Designing a minibinder for a Panagrolaimus antifreeze protein

A patch of protein loops poses a two-part chemical problem. Its nonpolar side chains are best covered, yet any backbone group that loses its water needs a new hydrogen-bond partner. Here the patch belongs to an antifreeze protein from Panagrolaimus, and the binder has 85 residues. All structures and outcomes are computational, so each verdict rests on a prediction and none on an assay.

Target sequence: MQYYRFLVPTCPPSTCTTAFMTDVRAFLTAPMADATCTTYIIQVTCPGLTNTQFNADGASVFAANIPVDITCNSATGMYQYPRLGIPTDVTRIDCA

Starting binder, the first running best: ETDLYVFDSRGDLIRHEAKPRAPKGTVLRWIVPVKPNEIYWVKVVRDGVQRNVVVNASDAPPVRSPEGVVVRFDGKSLIVDWRVQ

Here is the predicted structure of the unmutated complex.
């Protein structure tokens, strides 16, 4: 009867770096795994009137107050944002 | 150290307050005067990990984050409590 002291299994830590520069205004979740521990995301939200911008990329800006998923690419060890529909490594996050 | 940041509904920083590193189990408390009935974005940061709460400064029940930050409004201020993990 293993059910009563069963600690909820947690996925292993994400293999992707979070060492990117991050604006103090940016609200980031901890890495969140799916049920199979294969997909890890961080949700990034900029509050108020500040849009979310990755890599100083003014061509691909995300609306304030709406979470943007960045997804761990385990092959490269980098979180990626959807730059115009193409996954692109995150090197910095700004709220602008 | 452990940092509190509070932002208003426009995204402007209204309080940043650091406390010295404290042992596991210590309850840290910040008291932040705010306008009633406005939305505030609160984060507690230690060792690069954010613990986030969005709260209305009202007489609603305290708001809790999964990481153990508890925020309540006493009629004048947000009271932010966090037990060091």
């Amino acid at each position: 009867m293993q059910y009563y002291r069963f600690l909820v299994p947690t996925c292993p830590p994400s293999t992707c770096t979070t060492a990117f520069m991050t604006d103090v205004r940016a609200f980031l979740t901890a890495p969140m795994a799916d049920a199979t521990c294969t997909t890890y995301i961080i949700q990034v939200t900029c509050p108020g009137l500040t849009n979310t911008q990755f890599n100083a990329d003014g061509a691909s800006v995300f609306a304030a107050n709406i979470p943007v998923d960045i997804t761990c690419n385990s092959a490269t060890g980098m979180y990626q944002y959807p730059r115009l529909g193409i996954p692109t490594d995150v090197t910095r996050i700004d709220c602008a | 150290e452990t940092d509190l940041y509070v932002f208003d509904s426009r995204g402007d920083l209204i309080r940043h307050e650091a406390k010295p590193r404290a042992p596991k189990g210590t309850v840290l408390r910040w008291i932040v005067p705010v306008k009633p009935n406005e939305i505030y974005w609160v984060k507690v940061v230690r060792d690069g990990v954010q613990r986030n709460v969005v709260v209305n400064a009202s007489d609603a029940p305290p708001v809790r984050s999964p990481e153990g930050v508890v925020v309540r409004f006493d009629g004048k201020s947000l009271i932010v409590d966090w037990r060091v993990q």

Trial 1. Problem: What does F7V/R10Q/G11A/N52Q do to the starting binder? Solution: Predicted affinity falls sharply, and the variant has no reliable docking position. Originally, binder Phe7 on strand 1 rests against target Val24, Arg25 and Phe27, while Asn52 on strand 5 meets target Phe27 and hydrogen-bonds to the Leu28 backbone. Valine offers much less surface than phenylalanine, a plausible cost, though the other three mutations may contribute.

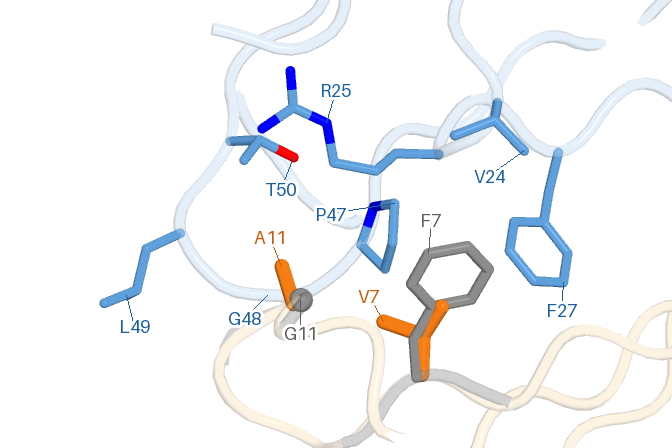
G11A and F7V overlaid on the earlier pose near target Val24, Arg25, Phe27 and Pro47, with old side chains gray, new ones orange and target residues blue. Each close-up shows one of several predicted models, with close polar atoms joined by dashes; the description keeps to bonds found in a majority of the models.

Trial 2. Problem: How does R15H/N52P, on strands 2 and 5, compare? Solution: Predicted affinity rises greatly, and this becomes the running best. Binder Pro52 still lies against target Phe27, although Asn52's hydrogen bond to target Leu28 disappears, as does binder Gln50's packing there. Position 15 has no lasting contact before or after. Proline's rigid, nonpolar ring may suit the aromatic surface, but its effect is not isolated.

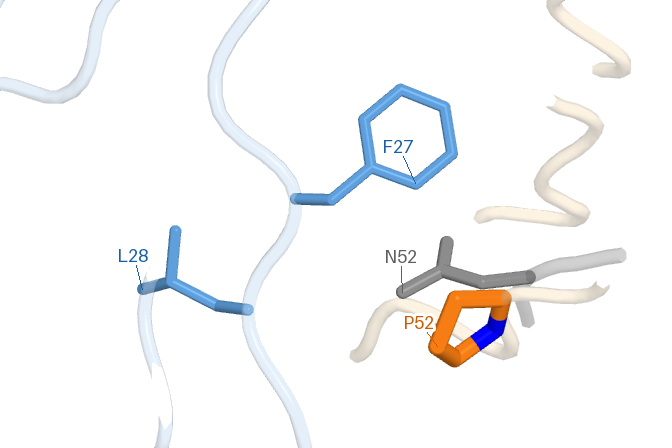
N52P beside target Phe27 and Leu28.

Trial 3. Problem: What follows from R10T/G11E/K43F/Q50F? Solution: A large fall in predicted affinity follows, with no dependable pose. In the running best, binder Lys43 on strand 4 hydrogen-bonds to the backbone of target Val24 and Ala26, and Gln50 on strand 5 to that of Ala26 and Leu28. Phenylalanine side chains cannot make these bonds, which may matter alongside the two loop mutations.

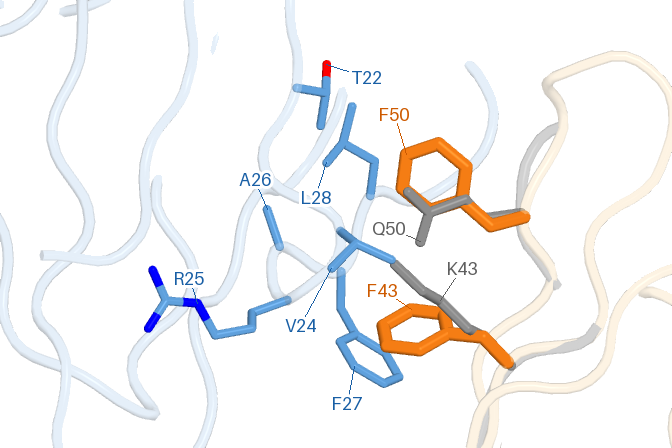
K43F and Q50F overlaid on the earlier pose near target Val24, Ala26, Phe27 and Leu28.

Trial 4. Problem: How does the more hydrophobic G11W/K43I fare? Solution: Predicted affinity falls steeply, and the placement becomes uncertain. Binder Gly11, in a loop, only grazes target Arg25, Pro47 and Gly48, and tryptophan may not fit there. Isoleucine removes the amino group through which binder Lys43 reaches the target backbone. Either could be responsible.

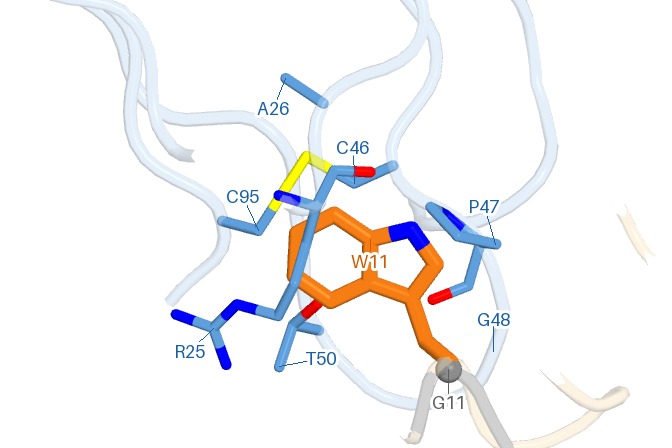
G11W overlaid on the earlier pose near target Arg25, Pro47 and Gly48.

Trial 5. Problem: What happens with Q50W/R64F, on strands 5 and 6? Solution: The variant suffers a large fall in predicted affinity and cannot be docked reliably. Binder Arg64 has no persistent target contact, so suspicion rests mainly on Gln50. A bulky indole probably cannot reproduce its amide's bonds to target Ala26 and Leu28.

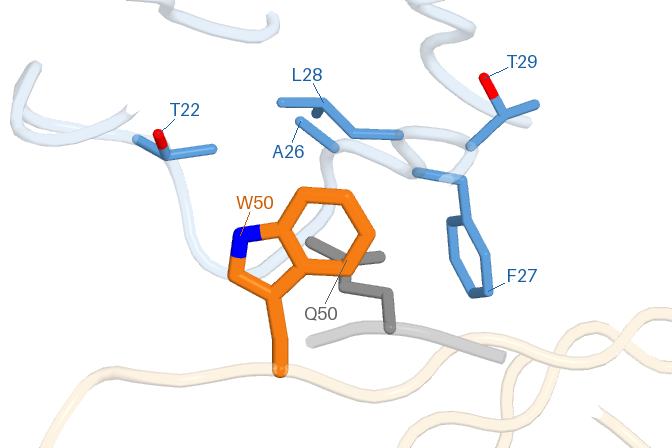
Q50W near target Ala26, Phe27 and Leu28.

Trial 6. Problem: What is the effect of R10F/V42L/K43H/P52M? Solution: Predicted affinity falls far below the running best, leaving no trustworthy pose. Binder Lys43 and Pro52 both sit against target Phe27, which Val42 only brushes. Histidine can hydrogen-bond but lacks lysine's reach, and methionine lacks proline's rigidity. With binder Arg10 also replaced, the cause stays open.

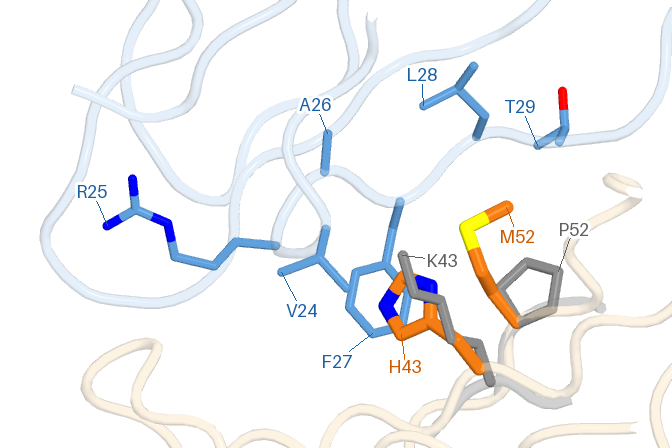
K43H and P52M overlaid on the earlier pose near target Val24, Ala26 and Phe27.

Trial 7. Problem: Where does R10S/P52K/S65N/P66R leave the binder? Solution: Its predicted affinity falls heavily, and its docking is unresolved. Binder Arg10, in a loop, shares a backbone-to-backbone hydrogen bond with target Leu49 and packs against it. Serine could keep the bond but offers little packing, while Lys52 would bring charge near target Phe27. Binder Ser65 and Pro66 have no stable contacts to lose.

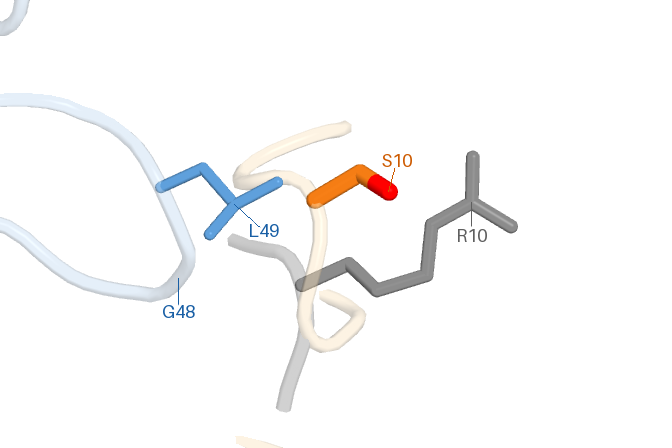
R10S beside target Gly48 and Leu49.

Trial 8. Problem: How do the loop mutations S9T/R10L/G11E/P66H perform? Solution: Predicted affinity falls sharply, with no clear binding arrangement. Binder Ser9 and Gly11 lightly touch target Gly48, flanking Arg10's bond to target Leu49. Replacing all three may reshape the loop, since glycine allows backbone angles that glutamate disfavors. This is an inference, and His66 is not tested separately.

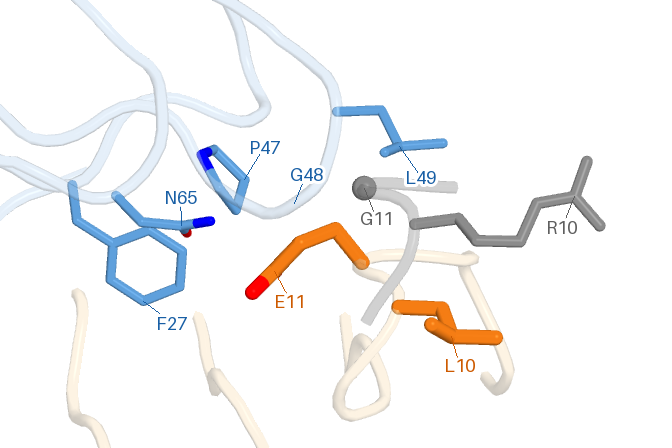
G11E and R10L near target Pro47, Gly48 and Leu49.

Trial 9. Problem: What does Y5H/F7L/K43E/Q50F bring? Solution: It brings a steep fall in predicted affinity and an uncertain pose. In the running best, binder Tyr5 covers target Val24, and Phe7 covers Arg25 and Phe27. Both become smaller. Glutamate at binder position 43 would also put negative charge where lysine likely meets carbonyl oxygens, and Phe50 lacks a hydrogen-bonding side chain.

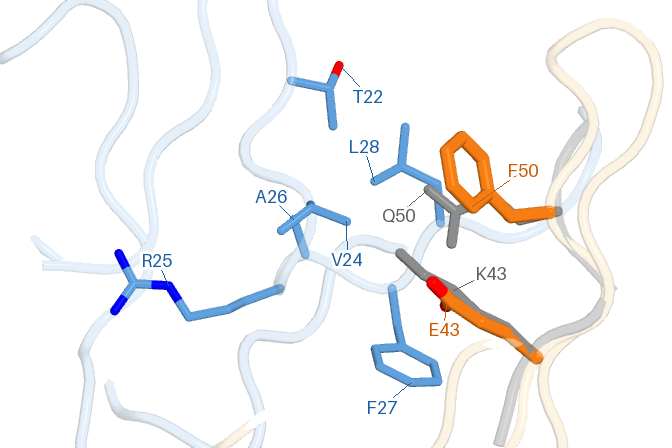
Q50F and K43E overlaid on the earlier pose near target Val24, Ala26 and Leu28.

Trial 10. Problem: How does K24E/V49R/V53L/P66W compare with the running best? Solution: Predicted affinity rises, and all four mutations are carried forward. None of the old residues touches the target steadily. Of the new ones, only binder Arg49 on strand 5 reaches it, skimming target Ala30. The contacts do not explain the gain, and no single mutation can claim it.

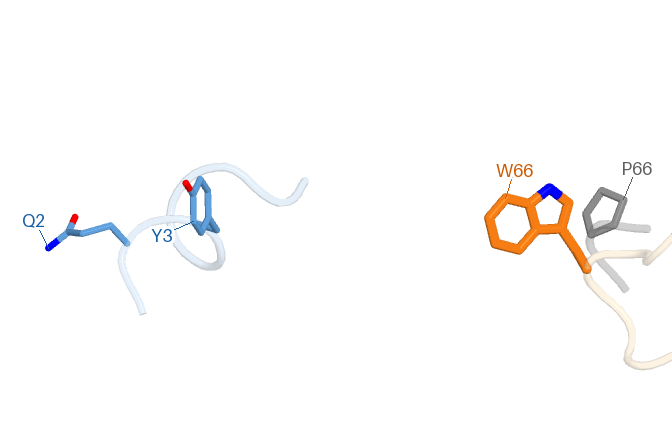
P66W with target Gln2 and Tyr3.

Trial 11. Problem: What comes of F7A/V42I/K43M/Q50G? Solution: Predicted affinity falls a long way, and no pose is convincing. Alanine removes the ring that binder Phe7 lays on target Arg25 and Phe27. Methionine roughly matches the shape of binder Lys43 without its hydrogen-bond donor, and glycine deletes Gln50's amide. Packing and polar contacts are probably lost together.

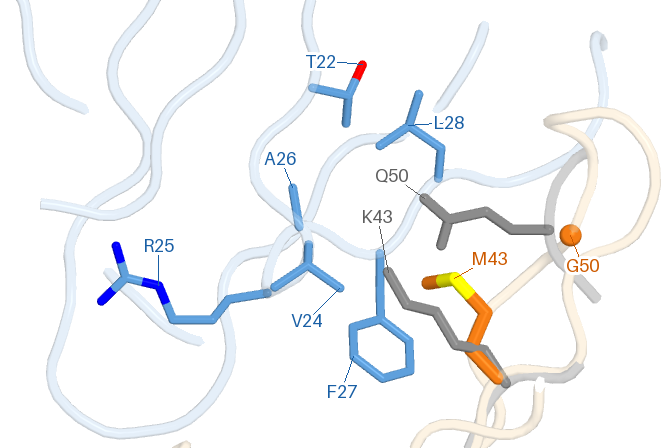
K43M and Q50G overlaid on the earlier pose near target Val24, Ala26 and Leu28.

Trial 12. Problem: How does the binder respond to Y5M/F7W/P52A/E67F? Solution: There is a large fall in predicted affinity, and the docking is unreliable. Binder Tyr5, Phe7 and Pro52 cover target Val24, Arg25 and Phe27 between them, while Glu67 just reaches target Ala30. All the replacements are largely nonpolar, suggesting that shape matters as well as hydrophobicity.

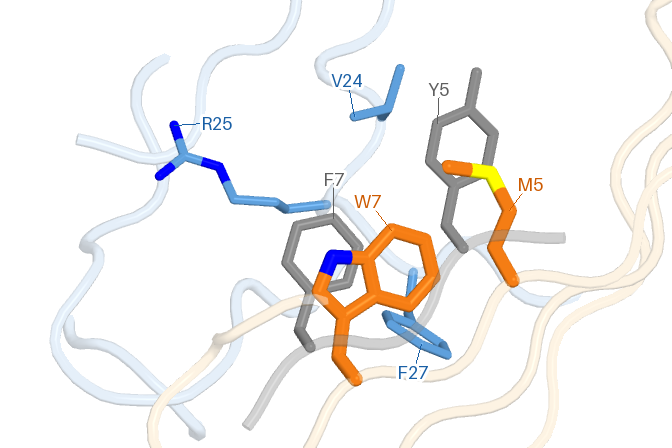
F7W and Y5M near target Val24, Arg25 and Phe27.

Trial 13. Problem: What does R10Q/W41Y do? Solution: Predicted affinity falls sharply, without a settled pose. Binder Trp41 on strand 4 spans target Phe27, Thr45 and Pro47, and tyrosine's single ring may be too small to bridge them. Gln10 could in principle keep the backbone bond to target Leu49, but it also appears in trial 1 and cannot be cleared.

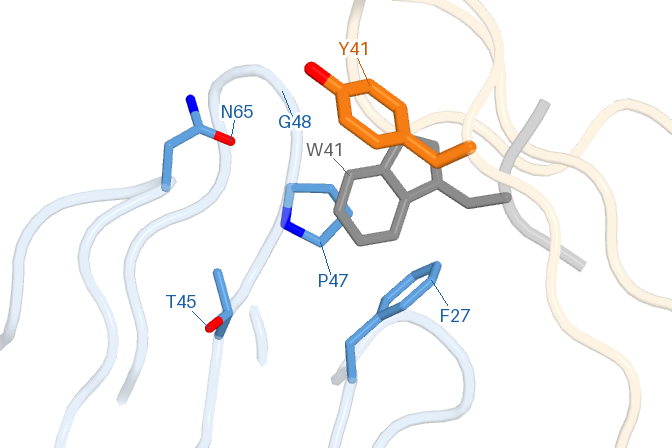
W41Y near target Phe27, Thr45 and Pro47.

Trial 14. Problem: What results from F7D/E67Q? Solution: The result is a heavy fall in predicted affinity and no dependable placement. Binder Glu67 makes only glancing contact with target Ala30, so Asp7 is the likelier cause. Although target Arg25 is nearby, a short carboxylate is a poor substitute for a ring lying against that residue and target Phe27.

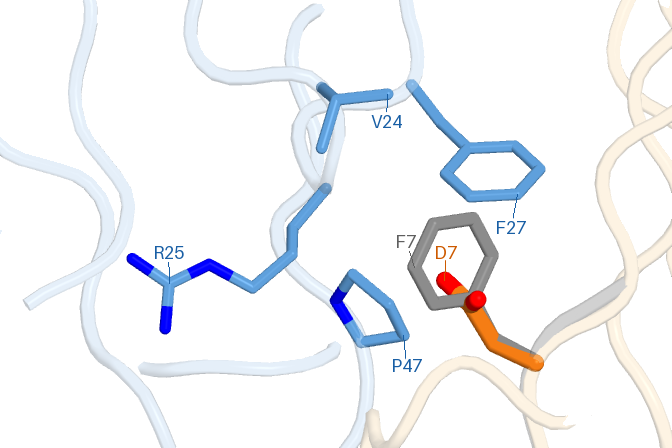
F7D overlaid on the earlier pose near target Val24, Arg25 and Phe27.

Trial 15. Problem: How does R10Y/R49F fare? Solution: Predicted affinity falls steeply. Binder Tyr10 keeps the backbone bond to target Leu49 and adds packing that Arg10 lacks in the current running best. Binder Phe49 loses only Arg49's faint touch on target Ala30. These contacts do not account for so large a fall, and they show that added packing need not improve a prediction.

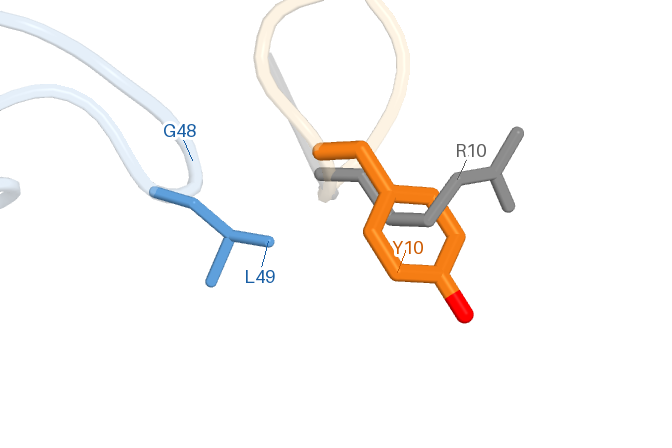
R10Y beside target Gly48 and Leu49.

Trial 16. Problem: What happens when strand 5 carries Q50H/P52R? Solution: Predicted affinity falls greatly, and the binder's position is left in doubt. Histidine is polar, but its ring may miss the geometry of binder Gln50's bonds to target Ala26 and Leu28. Arginine replaces compact Pro52 with a long, charged chain beside target Phe27. Their effects cannot be separated.

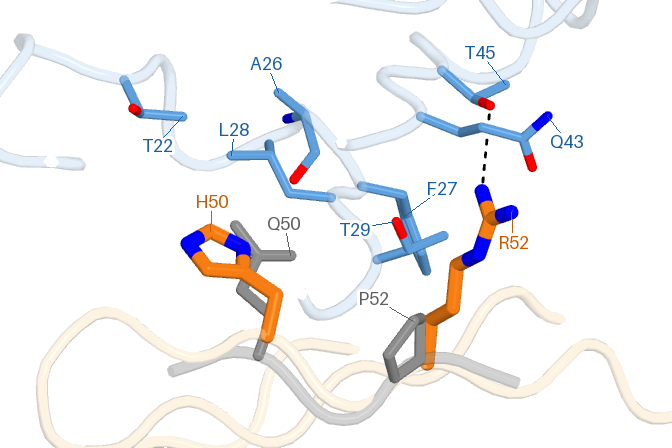
Q50H and P52R near target Ala26, Phe27 and Leu28.

Trial 17. Problem: What is the outcome of F7H/W41R/K43F/R49I? Solution: Predicted affinity falls drastically, and no reliable complex emerges. Binder Phe7, Trp41 and Lys43 all press on target Phe27. Making the first two more polar while removing the third's hydrogen bonds probably dismantles that cluster. Replacing binder Arg49 may add to the loss.

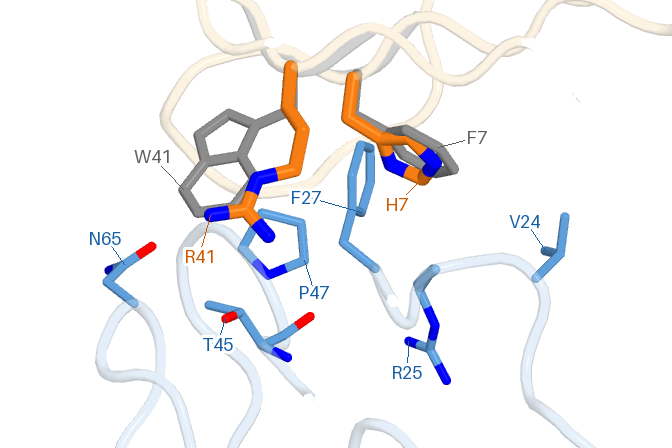
F7H and W41R overlaid on the earlier pose near target Arg25, Phe27, Thr45 and Pro47.

Trial 18. Problem: How does F7Y/R49V compare? Solution: A large fall in predicted affinity results, with the pose uncertain. Valine at binder position 49 is present in earlier designs that dock, which points toward Tyr7. Its added hydroxyl may be crowded or lack a partner near target Arg25 and Phe27, though the mutation is not isolated.

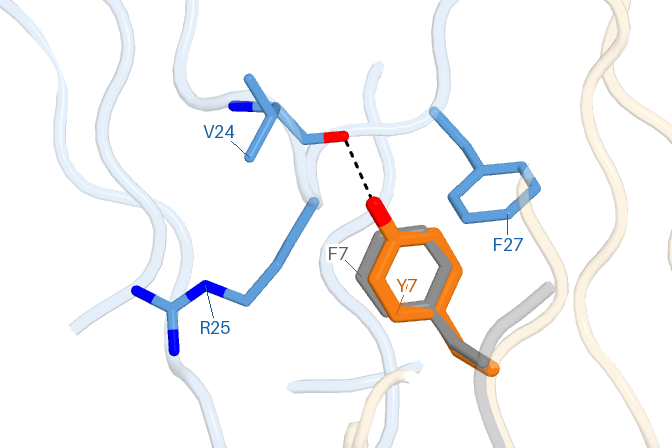
F7Y near target Val24, Arg25 and Phe27.

The overall best is the design from trial 10, carrying R15H/K24E/V49R/N52P/V53L/P66W. Its predicted affinity is far above that of the start, and its interface is modelled with confidence.

Final binder: ETDLYVFDSRGDLIHHEAKPRAPEGTVLRWIVPVKPNEIYWVKVVRDGRQRPLVVNASDAPPVRSWEGVVVRFDGKSLIVDWRVQ

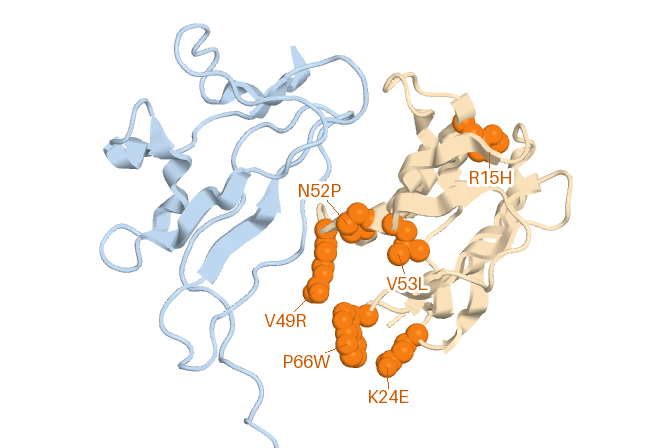
The final complex, with the target pale blue, the binder pale orange and side chains that differ from the start as orange spheres.

The predictions favor a binder that surrounds target Phe27 and hydrogen-bonds to the neighboring backbone. On the binder, that means phenylalanine at 7, a broad tryptophan at 41 reaching target Thr45 and Pro47, a compact proline at 52, and Tyr5 covering target Val24. Binder Lys43 and Gln50 supply long, polar side chains for the backbone of target Val24, Ala26 and Leu28. The binder loop holding Arg10 and Gly11 is best preserved, with its backbone bond to target Leu49.

The predictions disfavor resizing the aromatic residues or making them more polar, replacing binder Lys43 or Gln50 with nonpolar or ring-shaped side chains, and putting long chains at 52. Because every trial combines mutations, these preferences are inferred from patterns across variants.